# Reshaping a minibinder against bacterial thioredoxin

The target is a bacterial thioredoxin: MAVPVIDDASYQSAVAESERPVVMDFFATWCGPCRMLDPVVKELAEQYTGKVDFVKVDIDQARQVAENFAVTSVPTLVLVRGGQEVDRLVGARPKPALESWIQSQIAS

The starting binder has 73 residues: QEFVVRVPADLYERVKKEFPVDVSKTERYDEEQGYYEFTVREEDREEVSVFYMEKLFELPDSGLPLWFALYRA

The site centres on the target's W30, C31, G32 and P33, with R35, M36 and L37 following along a helix. It also takes in D60, the loop from T72 to P75, and the stretch from V90 to P94.

Every structure here, and every gain, loss or lack of change, is a computational estimate rather than a measurement. Each variant is made from the incumbent, the best design so far, and compared with it. All swaps are in the binder.

## 1. Position 71

Swapping Y to R at position 71 is predicted to be very helpful, and the variant becomes the incumbent. Both side chains rest against target S73 from the binder's fourth strand. Elsewhere, binder R45 is no longer close to the like-charged target R35. That may ease some repulsion, but the contacts do not really explain so large a gain.

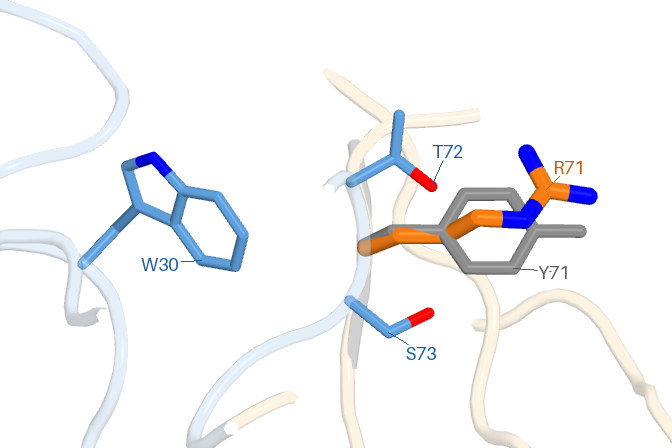
Y to R at position 71 near target W30, T72 and S73, with the old side chain gray, the new one orange and target residues blue. These views use one predicted model apiece and draw its polar contacts as dashes; the description keeps to bonds found in a majority of the models.

## 2. Positions 56, 57 and 72

This variant combines L to F at position 56, F to V at position 57 and R to H at position 72. It is predicted to be very harmful and is dropped. In the incumbent, binder L56 touches target A92 and R93, binder F57 has no stable partner, and binder R72 lies against target W30 while forming a salt bridge with target D60. The variant cannot be placed reliably on the target. Losing that bridge or crowding position 56 could be responsible.

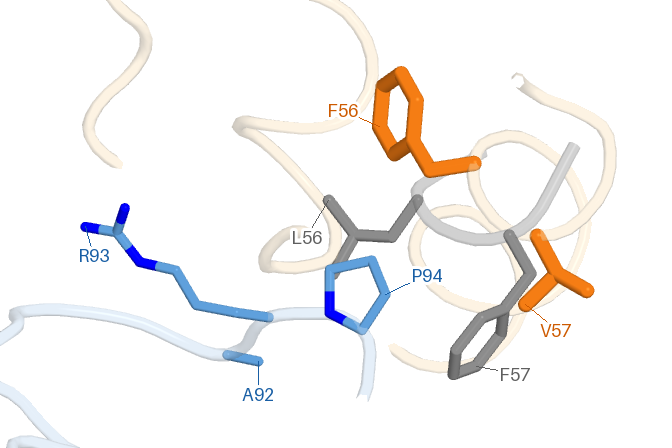
L to F at position 56 and F to V at position 57, overlaid on the earlier pose beside target A92, R93 and P94.

## 3. Positions 54 and 69

Together, E to K at position 54 and A to T at position 69 are predicted to be helpful, and both carry forward. Position 54, in the second helix, makes no lasting contact either way. On the fourth strand, alanine only grazes target S73, V74, V90 and G91, whereas threonine packs against S73 and V90. Threonine suits strands and plausibly fills this space better, though neither swap is tested alone. The gain comes despite binder R45 returning close to target R35.

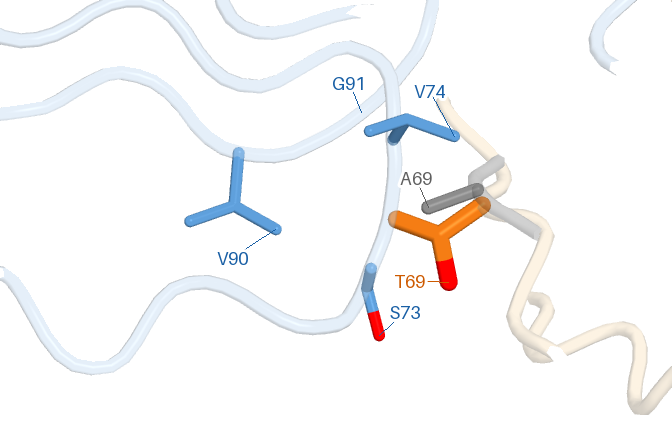
A to T at position 69, with target S73, V74, V90 and G91.

## 4. Position 60

Changing P to A at position 60 is predicted to be harmless, but brings no gain, so the incumbent stays. Neither residue engages the target from this loop, and proline's rigidity appears dispensable. Binder R45 again moves away from target R35, which suggests that this charge pairing matters little.

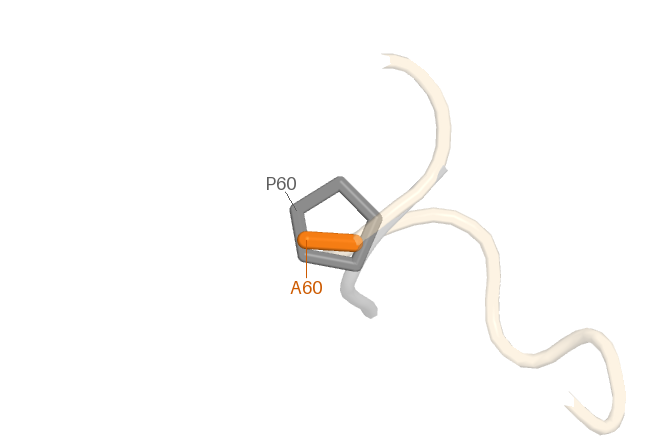
P to A at position 60, with no target residue near enough to draw.

## 5. Position 68

The swap of F to I at position 68 is predicted to be neutral and is not kept. The smaller loop residue retains the packing on target P33 and the backbone hydrogen bond to target A92, but stops packing against A92. Binder M53 picks up that contact, perhaps compensating, while letting go of target L37. Binder L70 also loses touch with target C31.

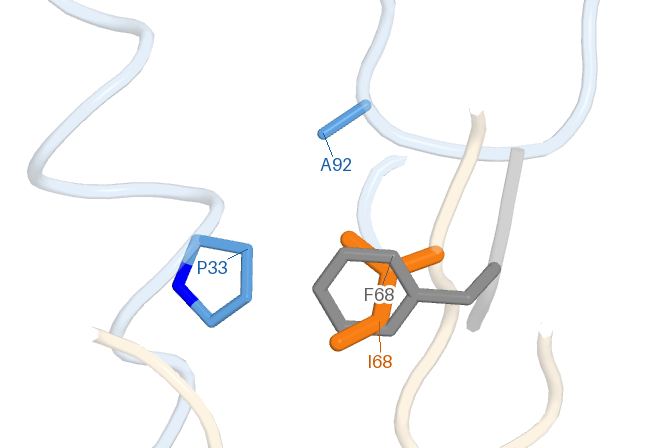
F to I at position 68, beside target P33 and A92.

## 6. Positions 56 and 72

Pairing L to G at position 56 with R to G at position 72 is predicted to be severely harmful, so the incumbent stands. Glycine removes the leucine that covers target A92, R93 and P94, and the arginine that reaches target W30 and D60. No dependable binding arrangement emerges. The missing side chains are a likely cause, although glycine could also loosen the helix and strand themselves.

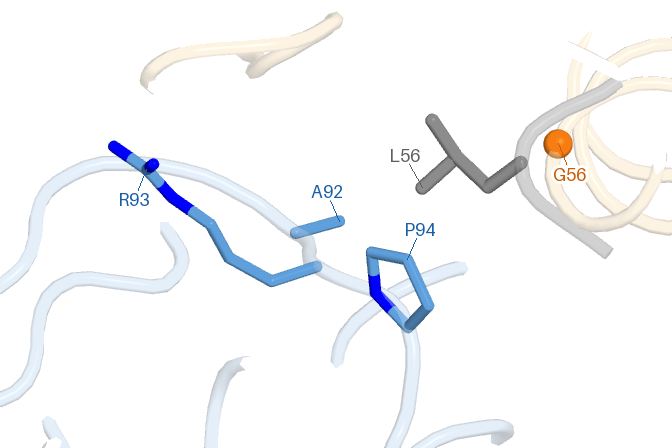
L to G at position 56, superimposed on the earlier pose with target A92, R93 and P94.

## 7. Positions 60, 68 and 70

Here P to A at position 60 and F to I at position 68 return alongside L to V at position 70. The trio is predicted to be helpful and forms the new incumbent. Valine trades leucine's contact with target C31 for one with W30, keeping the packing on P33 and the backbone hydrogen bond to V74. Binder A60 now meets target P94, and binder I68 behaves as in variant 5. Binder S49 and M53 gain target G32 and A92, respectively.

The smaller side chains may let the surfaces settle together. Since the first two swaps are neutral separately, the gain could come from valine or from the combination.

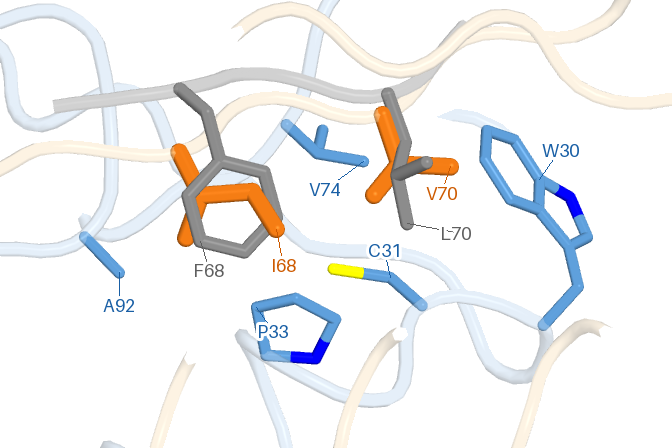
L to V at position 70 and F to I at position 68, among target W30, C31, P33, V74 and A92.

## 8. Position 56

Going from L to I at position 56 is predicted to be harmless, leaving the incumbent in place. Both isomers sit against target R93 and P94, so this spot seems to accept either branching pattern. An added contact between binder F57 and target P94 brings no evident benefit.

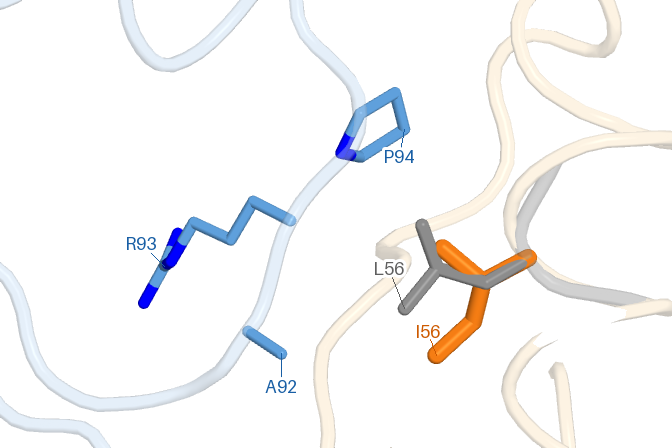
L to I at position 56, facing target A92, R93 and P94.

## 9. Positions 3, 45 and 68

The swaps are F to P at position 3, R to H at position 45 and I to K at position 68. The set is predicted to be very harmful and is discarded. In the incumbent, binder F3 and R45 both lean on target W30, with R45 also hydrogen bonding to its backbone, while binder I68 covers target P33. The variant has no trustworthy docked structure. Proline may disrupt the first strand, and lysine may bring charge into a nonpolar contact, but their effects cannot be separated.

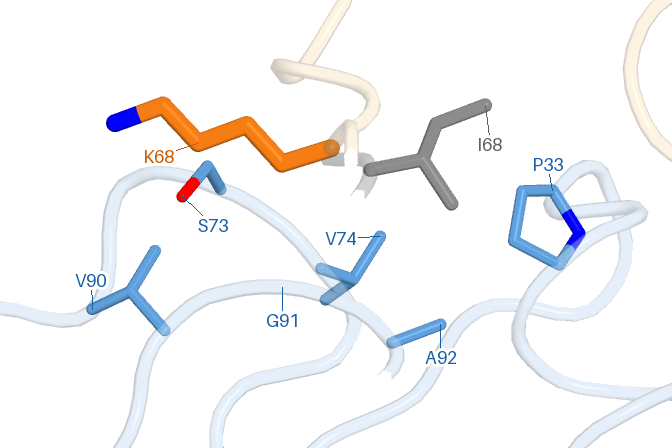
I to K at position 68, with target P33, S73, V74, V90, G91 and A92.

## 10. Positions 2 and 45

With E to R at position 2 and R to L at position 45, the predicted effect is neutral, and neither swap is retained. Position 2 has no steady partner before or after. Leucine gives up the hydrogen bond to target W30 but still packs against that residue, suggesting that the bond is dispensable.

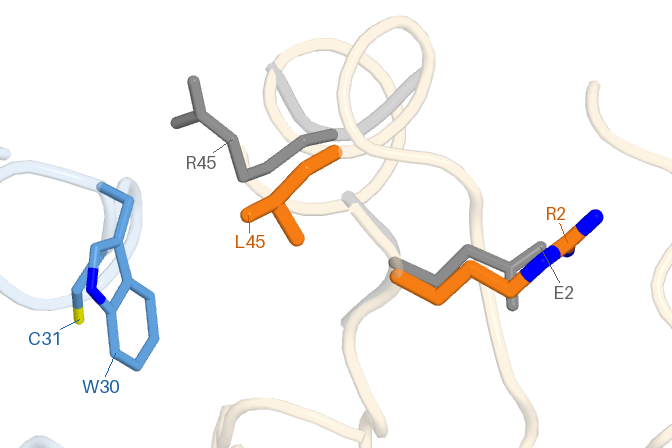
R to L at position 45 and E to R at position 2, with target W30 and C31.

## 11. Positions 34 and 56

Combining G to R at position 34 with L to I at position 56 is predicted to be harmless, without displacing the incumbent. Position 34, in the third strand, forms no persistent contact in either version. Isoleucine keeps target P94 but this time loses target R93, apparently at little cost.

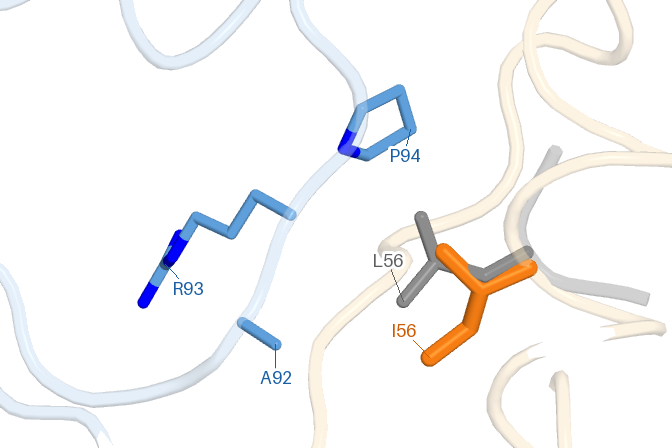
L to I at position 56, next to target A92, R93 and P94.

## 12. Positions 47, 51 and 65

This variant carries E to L at position 47, F to V at position 51 and P to D at position 65. It is predicted to make no real difference and is set aside. The two helix positions stay out of the interface, while the previously unengaged loop position gains a salt bridge to target R93. Binder F57 and A60 gain target P94 and P96, respectively, and binder L66 loses target P94. The bridge may only repay the cost of taking water away from its charges.

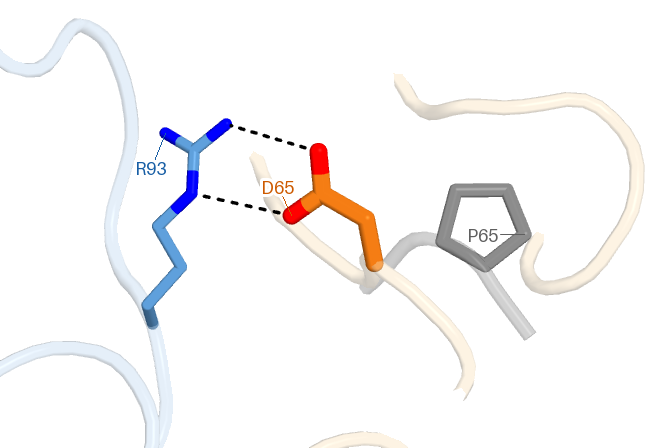
P to D at position 65, with target R93.

## 13. Position 50

Switching V to P at position 50 is predicted to be harmful, so valine stays. Valine only brushes target M36, and proline only brushes G32 and M36, so contacts explain little. The likelier problem is that proline lacks a backbone NH and distorts the helix carrying binder S49 and M53.

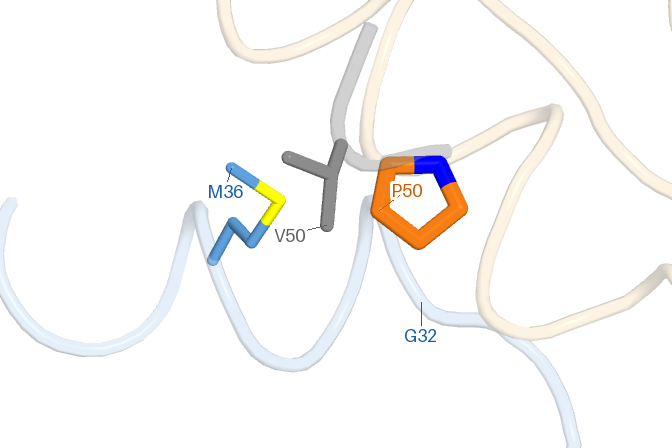
V to P at position 50, near target G32 and M36.

## 14. Position 47

Reversing a charge, E to K at position 47, is predicted to be harmless, and the incumbent holds. Neither side chain engages the target from this helix position. Binder L56 loses its contacts with target R93 and P94 without an apparent penalty.

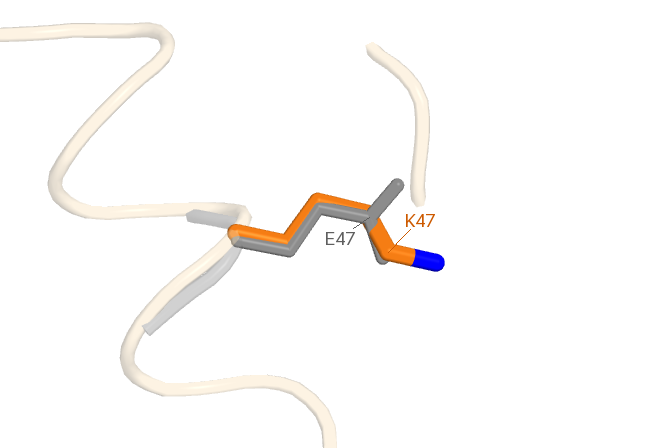
E to K at position 47, with no target residue within drawing range.

## 15. Position 43

The swap of E to K at position 43 is predicted to be neutral and is not adopted. This residue in the second helix has no stable target contact with either charge, which probably explains the indifference.

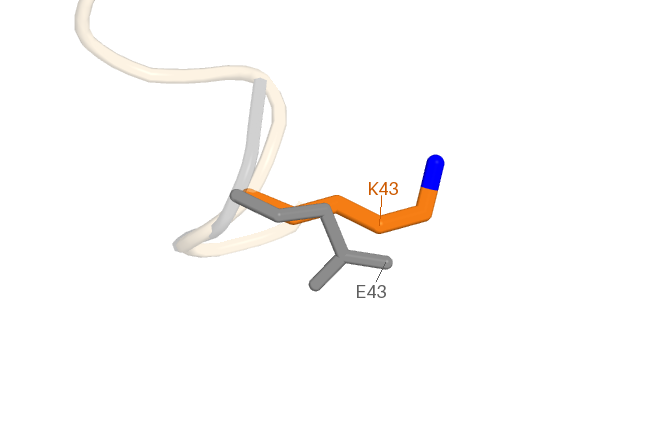
E to K at position 43, with no target residue close enough to show.

## 16. Position 31

Changing E to P at position 31 is predicted to be harmless but no improvement, so it is left out. Neither residue holds a target contact, and a loop presumably accommodates proline more easily than a helix does. Binder L56 again slips off target R93 and P94.

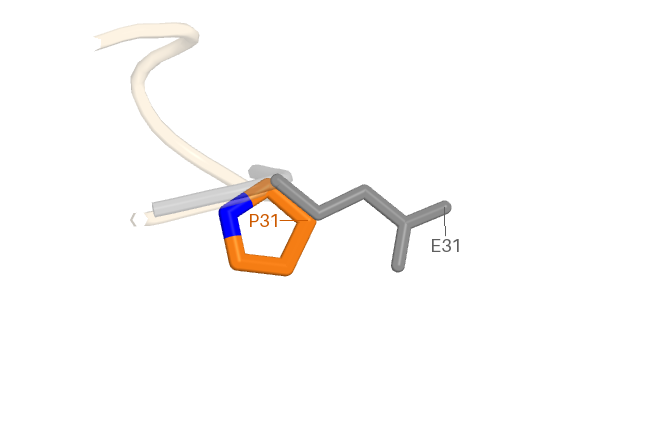
E to P at position 31, too far from the target for any of its residues to appear.

## The resulting design

Variant 7 is the overall best and is predicted to be far better than the start, with a confidently modelled interface. Its new residues are K54, A60, I68, T69, V70 and R71.

Its sequence is: QEFVVRVPADLYERVKKEFPVDVSKTERYDEEQGYYEFTVREEDREEVSVFYMKKLFELADSGLPLWITVRRA

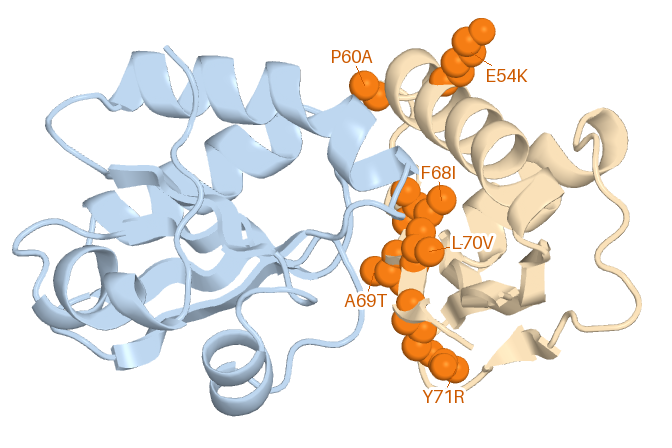
The final complex, with the target pale blue, the binder pale orange and side chains that differ from the start as orange spheres.

## What this target wants from a binder

The predictions favor a strand and its preceding loop laid along the target's exposed backbone, with binder positions 68 and 70 hydrogen bonding to target A92 and V74. Compact, branched side chains work well here as a set: I68, T69 and V70. Arginine at position 71, beside target S73, is the only single swap to give a predicted gain. Binder R72, which reaches target W30 and D60, looks worth keeping, although both variants that remove it also change position 56.

Around that strand, the models favor nonpolar cover. Binder F3 and either arginine or leucine at position 45 meet target W30, while small S49 and flexible M53 cover the region around target P33. Leucine or isoleucine suits position 56 near target P94. Binder E46 pairs with target R35, though its importance is untested.

The predictions argue against proline within the contact helix, against changing positions 56 and 72 together to glycines or to ring-bearing residues, and against combining proline, histidine and lysine at positions 3, 45 and 68. Charge reversals away from the interface offer no predicted benefit on their own.